Designing a minibinder for a Helicobacter DUF306 protein

The surface this binder covers is a patch of beta strands and a neighbouring loop on a DUF306 domain-containing protein from Helicobacter. The binder is an 82-residue miniprotein. All structures and binding effects described here come from computation, and none has been measured.

Target, possibly one domain of the protein: MKKTLGVCALALAFVACGDDSAKLYNTWNLVSLSDGGNPIDTSHSDRRVSITIDKDKFNGYSGCNSFFGSYKTNGDQFQSANSGMTRMLCEPKSMEIEESLIKLFSDNSVHFVLQEGKLVFEKDGENGGVKAIFEAQSK

Starting binder: SLFFFEFPKNMTVEEAIEFLENAKDALKDEVDVESIDEAIDFLKNSDEDEKYVNIKGAIYKFEKDENGNVDKEFVGDADEQQ

Folding the sequences together gives this model.
């Protein structure tokens, strides 16, 4: 009731309804990762690299560590905040995935696109930056 | 050893509670969530300036600093107190 009233009182409160943000609420499995234009092999792990996104928060698995944080969206930007991650040391291949992936979700603002069951995150960089493609976990 | 990443600086009490709730959800299979709940309860309900919490064998001091922000300090491993 209070949130509905707030939306009605603020003519431009359509952002608070979160229609685009609601499409983010899912568990997303990593399909593709590149850093600096170099593709990174993500197919080695028994446990899938993933991010679960809920309202205002996320958590995931980087190939080695669990990570988490809060977020807001602003247009096509995913803005992580107050992020944390465990600090285990794993095999070099897993650490390579983690090193690139965390650049997207460690208190950063990154571009995202939702299309056809895919979620793409992209952080700008002159040498290609970081790009991650996730697919929605099947029901 | 498994422990939290560096605690973000300059979090308000409310932000620190949210951070710890998120950590609890993310780490529920790795740590005893009751230990994280001790830190949350301190932040919500205690008049004390500091609290020591054992999270999976690592001792942390949580405290409210001069500015009303929350600080977490790694004090040492519980097993090193021999």
């Amino acid at each position: 009731m209070k949130k509905t009233l707030g939306v009605c009182a603020l003519a431009l409160a359509f952002v608070a309804c979160g229609d685009d943000s609601a499409k983010l609420y899912n568990t997303w499995n990593l399909v593709s990762l590149s850093d600096g234009g170099n593709p990174i092999d993500t197919s080695h792990s028994d446990r899938r690299v993933s991010i679960t996104i809920d309202k205002d928060k996320f958590n995931g698995y980087s190939g080695c560590n669990s990570f988490f944080g809060s977020y807001k969206t602003n247009g096509d930007q995913f803005q992580s905040a107050n992020s944390g991650m465990t600090r285990m040391l794993c095999e070099p291949k897993s650490m390579e995935i983690e090193e690139s992936l965390i650049k997207l979700f460690s208190d950063n603002s990154v571009h995202f696109v939702l299309q056809e069951g895919k979620l793409v995150f992209e952080k700008d960089g002159e040498n290609g930056g970081v790009k991650a493609i996730f697919e929605a976990q099947s029901k | 050893s498994l422990f939290f990443f560096e605690f973000p600086k300059n979090m308000t009490v409310e932000e620190a509670i949210e951070f710890l709730e998120n950590a609890k959800d993310a780490l529920k299979d790795e740590v005893d969530v009751e230990s994280i709940d001790e830190a949350i309860d301190f932040l919500k309900n205690s008049d004390e300036d500091e609290k020591y919490v054992n999270i999976k064998g690592a001792i942390y001091k949580f405290e409210k600093d001069e500015n009303g922000n929350v600080d977490k300090e790694f004090v040492g491993d519980a097993d090193e107190q021999q």

The target's strands present K57, N59, S66, F68, G69 and S70, and its loop runs from N82 to L89. The binder meets them mainly with its N-terminal loop and first helix. Substitutions always refer to the binder, and each trial is built on and compared with the reference, the best design so far.

1. Q: Binder M11 rests against target N82, and L27, in the first helix, against target T86. What does M11S+L27H do? A: It is predicted to weaken binding greatly, and the starting design remains the reference. No reliable pose emerges, so there are no new contacts to read. Both substitutions trade a hydrophobic side chain for a more polar one, which may disrupt packing, but their effects cannot be separated.

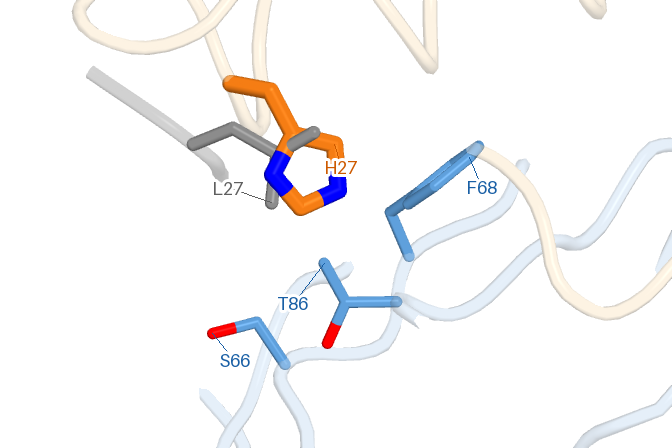
L27H is shown near target S66, F68 and T86, with the old side chain gray, the new one orange and target residues blue, as in all close-ups. Only one of the repeated predictions is pictured each time, with dashes for its possible hydrogen bonds; some don't hold up in repeat predictions, and the text doesn't count them.

2. Q: F5, in the binder's N-terminal loop, lies against target M85. How does F5I fare? A: The variant is expected to be a much stronger binder and becomes the reference. I5 only grazes target F68, M85 and T86, but new hydrogen bonds join the backbones of binder E6 and target M85, and the backbone of binder E15 to target N82. Binder M11 and N22 give up some contacts. The smaller, beta-branched side chain may let the two loops pair more closely.

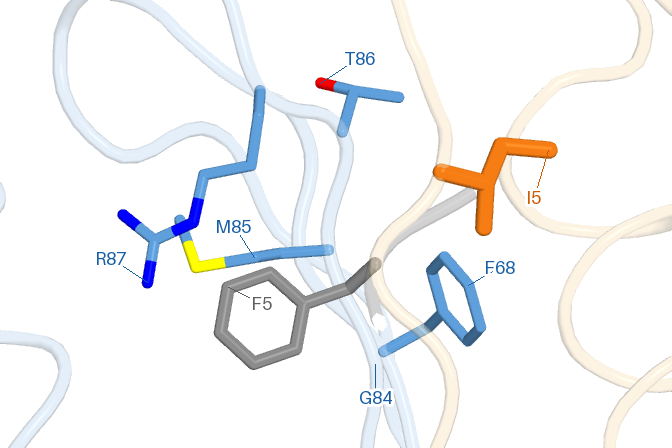
F5I is shown with target F68, G84, M85, T86 and R87.

3. Q: E15, in the first helix, hydrogen-bonds to target N82 through its backbone. What follows from E15M? A: Binding is predicted to strengthen, and M15 is carried forward. The backbone bond persists, and binder E18 gains a hydrogen bond to the same asparagine. Removing a negative charge near E18 may help that glutamate settle against the target.

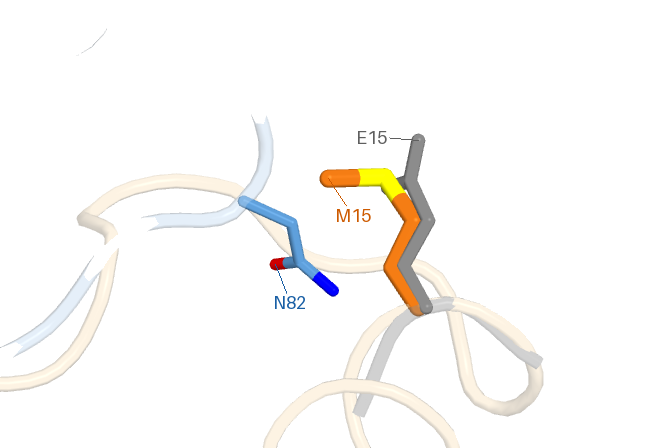
E15M is shown beside target N82.

4. Q: Binder E6 pairs its backbone with target M85, and both packs and forms a salt bridge with target R87. What about E6F? A: The result is a large predicted loss, so the reference stands. F6 merely brushes target G84, M85 and R87, and binder E18 loses its bond to target N82. The ring cannot replace a salt bridge, and its bulk probably disturbs the backbone pairing.

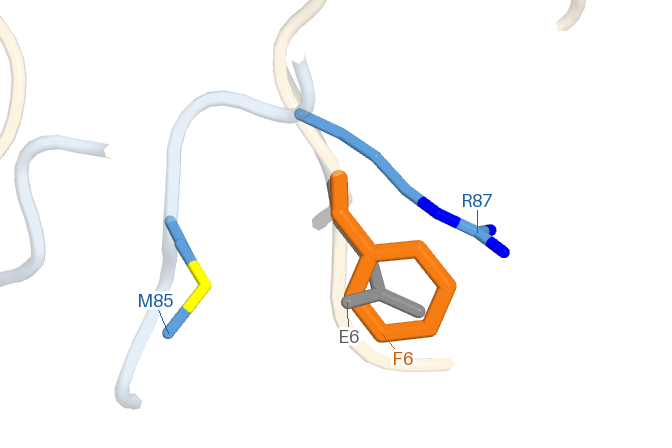
E6F is shown with target M85 and R87.

5. Q: Binder F4 packs on target R87 and pairs with its backbone, E6 engages target M85 and R87, and E34, in the second helix, has no lasting target contact. What does F4L+E6T+E34D bring? A: This variant is more likely to bind, by the model, and becomes the reference. L4 keeps the backbone bond without the packing, and D34 stays clear of the target. T6 gives up the salt bridge, keeps the other contacts and adds a hydrogen bond to the backbone of target M85. Its hydroxyl plausibly helps, though no substitution can be credited alone.

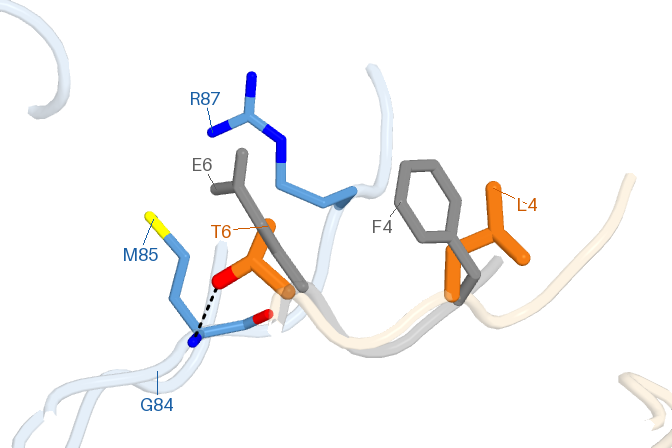
E6T and F4L are shown with target G84, M85 and R87.

6. Q: Binder L4 shares a backbone hydrogen bond with target R87, while D41, in the second helix, makes no steady contact. How does L4G+D41K compare? A: It gives a predicted gain, and both substitutions are kept. G4 touches the target loop only lightly, and K41 remains off the interface. Binder I5 now packs on target M85 and T86, and M15 on target N82, while F3 leaves target T86. Glycine's flexibility may let its neighbours seat better, but a contribution from K41 cannot be excluded.

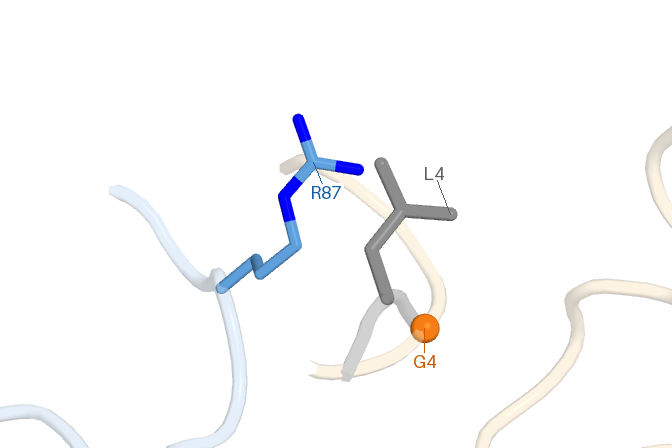
L4G is shown beside target R87.

7. Q: The backbone of binder F3 bonds to target R87, P8 rests on target N82, and E30 hydrogen-bonds to target S66. What happens with F3Y+P8V+E30V? A: The variant is expected to be a far weaker binder and is set aside. The pose shifts: Y3 lands on target I102, neither valine holds a contact, and binder I5 and T6 lose their grip on target M85. Losing proline's rigidity or glutamate's hydrogen bond could each contribute, as could the tyrosine.

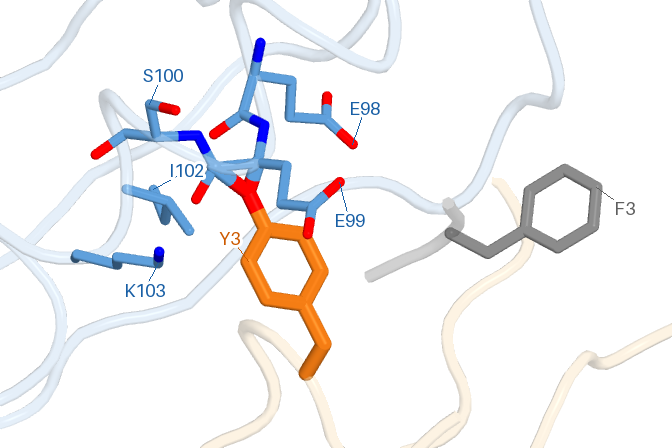
F3Y is shown with target E98, E99, S100, I102 and K103, the old binder laid onto the new pose.

8. Q: Binder T6 hydrogen-bonds to the backbone of target M85 through both main chain and side chain, and leans on target R87. What is the effect of T6L? A: Predicted binding weakens sharply, and T6 stays. Leucine retains the backbone pairing and the R87 packing but has no hydroxyl to offer, and binder I5 and M15 lose their packing. Together with E6F, this suggests that the position needs a polar side chain, as glutamate and threonine both are.

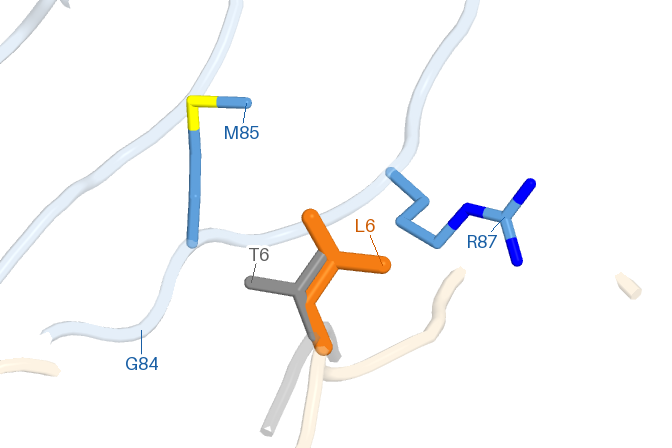
T6L is shown with target G84, M85 and R87.

9. Q: F19, in the first helix, spans target F68, N82, S83 and G84. How does F19L turn out? A: It is much less likely to bind, by the model, so F19 is retained. L19 packs only on N82, and binder P8 and M15 lose interactions with that residue. Leucine seems too small to bridge the target's strand and loop, where the side-chain-free G84 leaves room for a flat ring.

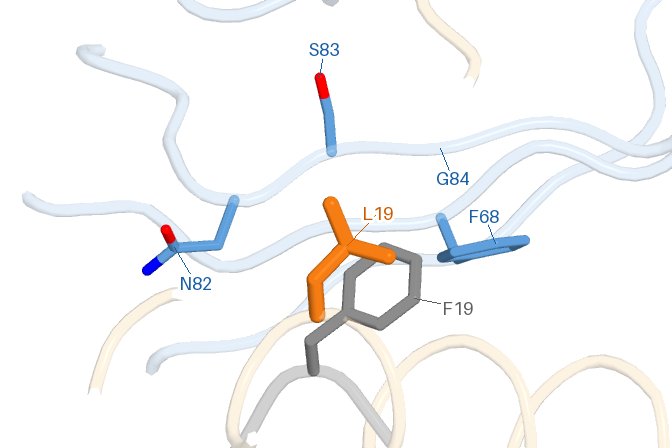
F19L is shown with target F68, N82, S83 and G84.

10. Q: Binder M11 now only skims target N82. What does M11L do? A: Predicted binding is essentially unchanged, and the reference keeps M11. Leucine skims N82 in the same way. Either hydrophobic side chain appears adequate at this edge of the interface.

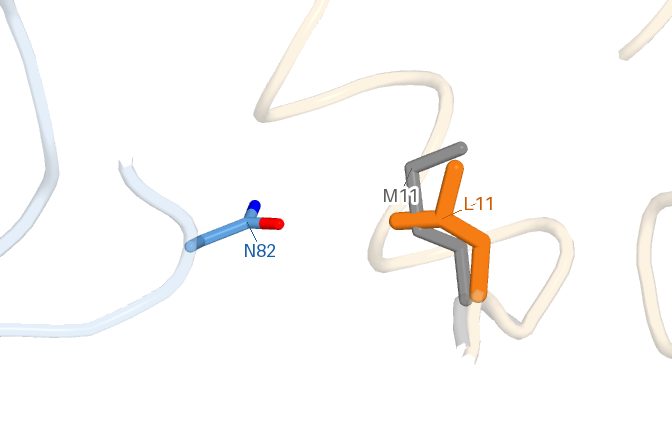
M11L is shown beside target N82.

11. Q: With binder M11 grazing target N82, and F19 lying across target F68 and N82 to G84, what comes of M11R+F19Y? A: The pair is predicted to weaken binding considerably and is dropped. R11 forms a salt bridge with target D107, and Y19 keeps the ring's contacts. Binder F3 and G4 gain contacts on the target loop, but I5, P8 and M15 lose packing there. Either the arginine or the added hydroxyl may nudge the binder out of its close fit.

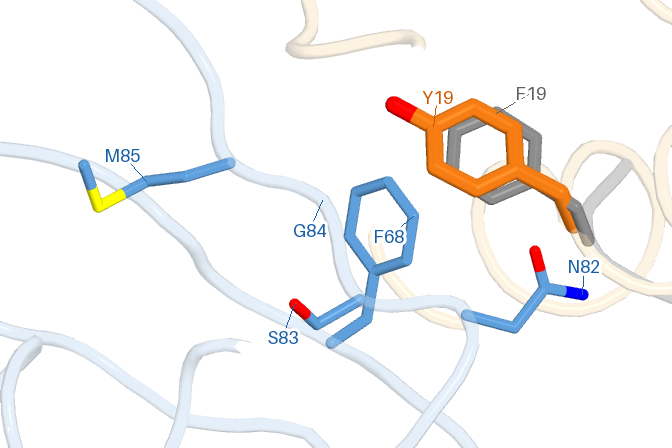
F19Y is shown with target F68, N82, S83, G84 and M85.

12. Q: In the first helix, E18 hydrogen-bonds to target S70 and N82, while N22 bonds to target S70 and lies against K57. What about E18T+N22H? A: A much weaker binder is expected, and the reference holds. The model finds no dependable pose. Threonine may be too short for glutamate's partners and histidine too bulky for asparagine's place, though neither is tested alone.

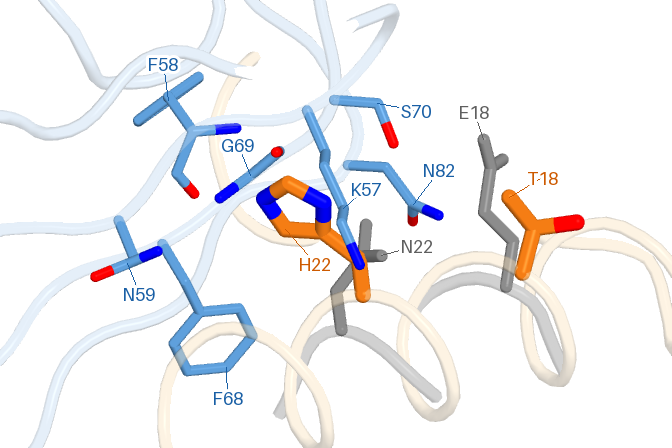
N22H and E18T are shown with target K57, F58, N59, F68, G69, S70 and N82, the variant laid onto the earlier design's pose.

13. Q: F7, in the binder's N-terminal loop, makes only slight contact with target S83. What does F7G do? A: It causes a large predicted loss and is not kept. G7 has no steady contact, and the binder moves, releasing I5 and T6 from target M85 while F3 and K9 find target I102 and D107. The phenylalanine's own target contact does not explain this. It may instead support the binder's fold and hold the loop in shape.

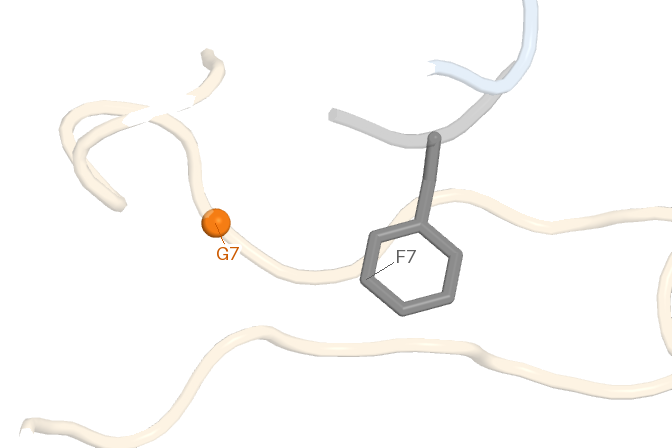
F7G is shown with the old binder laid onto the new pose and no target residue close enough to draw.

14. Q: Binder S1 brushes target M88 and L89, T6 engages target M85 and R87, and K56 rests on target T86. How does S1G+T6L+K56D fare? A: By the model, it is far less likely to bind, leaving the reference in place. G1 grazes only L89, D56 loses contact, and L6 again lacks the side-chain hydrogen bond, while binder I5 slips off target M85. T6L alone gave a large predicted loss, so the other substitutions need not be responsible.

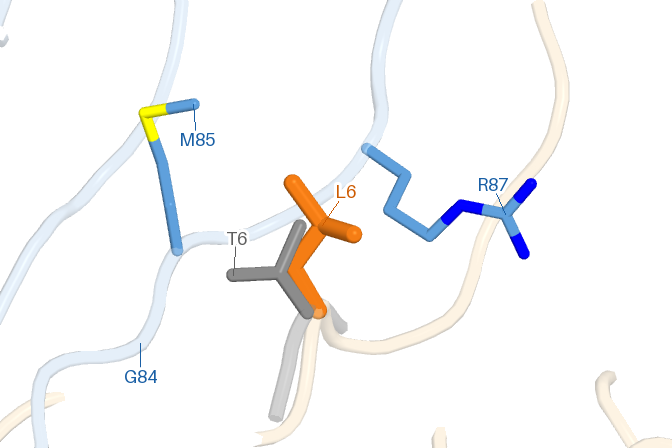
T6L is shown with target G84, M85 and R87.

15. Q: Binder F3 bonds to target R87 through its backbone, G4 lightly touches target M85 to R87, and L27 packs on target F68 and T86. What follows from F3L+G4L+L27F? A: Binding is predicted to be much weaker, and none of these is adopted. No trustworthy pose results. An earlier reference accommodated L4, so crowding by F27 or loss of the F3 ring seems the likelier cause.

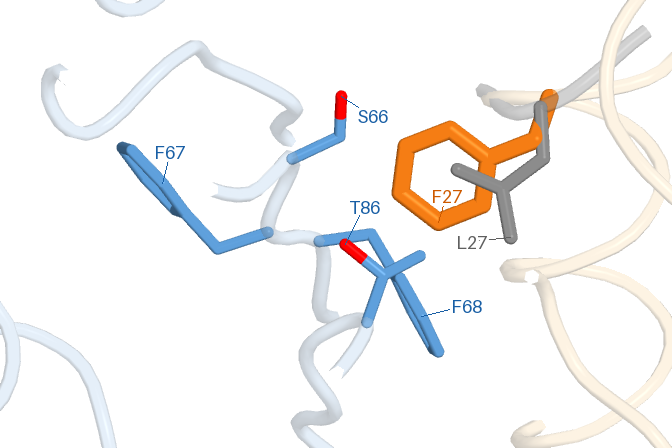
L27F is shown with target S66, F67, F68 and T86.

16. Q: Binder F3 and T6 hydrogen-bond to target R87 and M85 respectively, and F19 covers target F68 and N82 to G84. What does F3L+T6P+F19M give? A: The outcome is a large predicted loss, with the reference unchanged. The binder cannot be placed with confidence. Proline lacks both threonine's hydroxyl and a backbone NH, and methionine lacks the flat ring, so several causes are plausible.

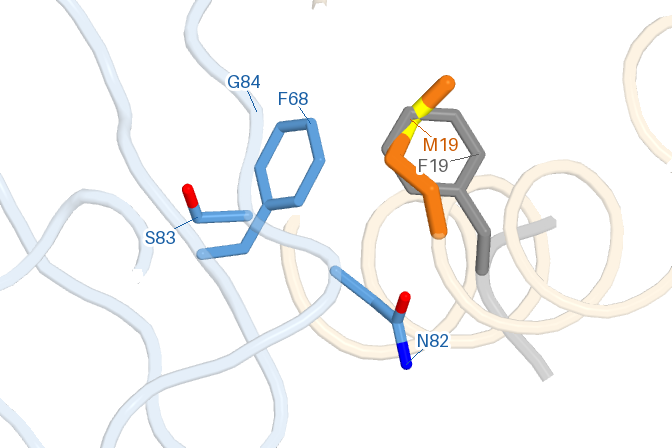
F19M is shown with target F68, N82, S83 and G84.

17. Q: Binder L2 grazes target R87 to L89, and F7 grazes target S83. What is the effect of L2M+F7Y? A: The variant is expected to bind far more weakly and is discarded. In a shifted pose, M2 brushes target S106 and N108, Y7 has no steady contact, and binder I5 and T6 leave target M85. The resemblance to F7G hints that position 7 is sensitive even to an added hydroxyl, although L2M may contribute.

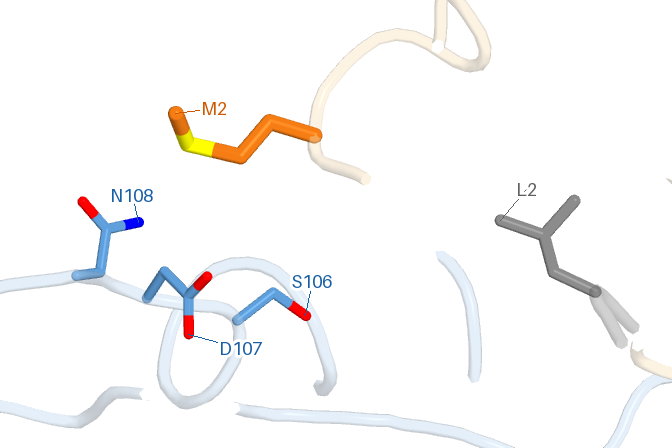
L2M is shown with target S106, D107 and N108, the old binder laid onto the new pose.

The best design comes from trial 6 and carries F4G+F5I+E6T+E15M+E34D+D41K. It has a confidently modelled interface and is predicted to bind much more strongly than the start.

Final binder: SLFGITFPKNMTVEMAIEFLENAKDALKDEVDVDSIDEAIKFLKNSDEDEKYVNIKGAIYKFEKDENGNVDKEFVGDADEQQ

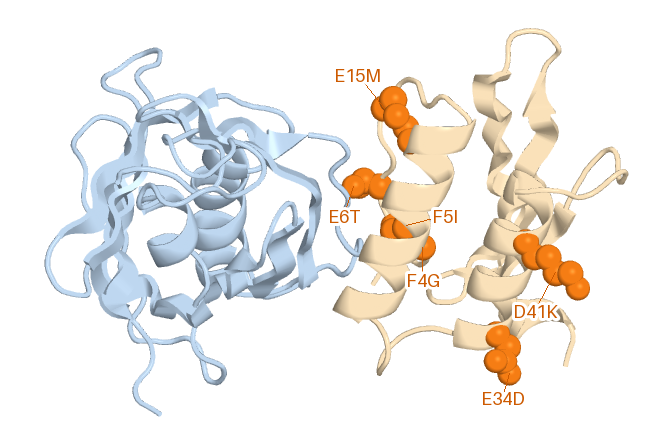
The final complex is shown with the target pale blue, the binder pale orange and side chains that differ from the start as orange spheres.

What does this target want from a binder? Along its M85 to R87 stretch, the predictions favor a closely paired binder backbone, with isoleucine at binder position 5 and a polar side chain at 6. Threonine at 6 and glycine at 4 belong to the best design, though each arrived with other substitutions. Around target F68 and N82 to G84, they favor phenylalanine at binder position 19, with methionine over glutamate at 15.

The modelled interface also uses compact hydrophobic binder residues, A23, A26 and L27, over target F68. Polar binder residues border them: E18 and N22 at target S70, D25 at target K57 and E30 at target S66. These positions are not tested singly.

The predictions argue against bulky hydrophobic residues at binder position 6, a smaller aliphatic residue at 19, and removing F7, however little of the target it touches. New contacts toward target I102 or D107 appear in variants that loosen the hold on M85, and all of those are predicted to bind much more weakly.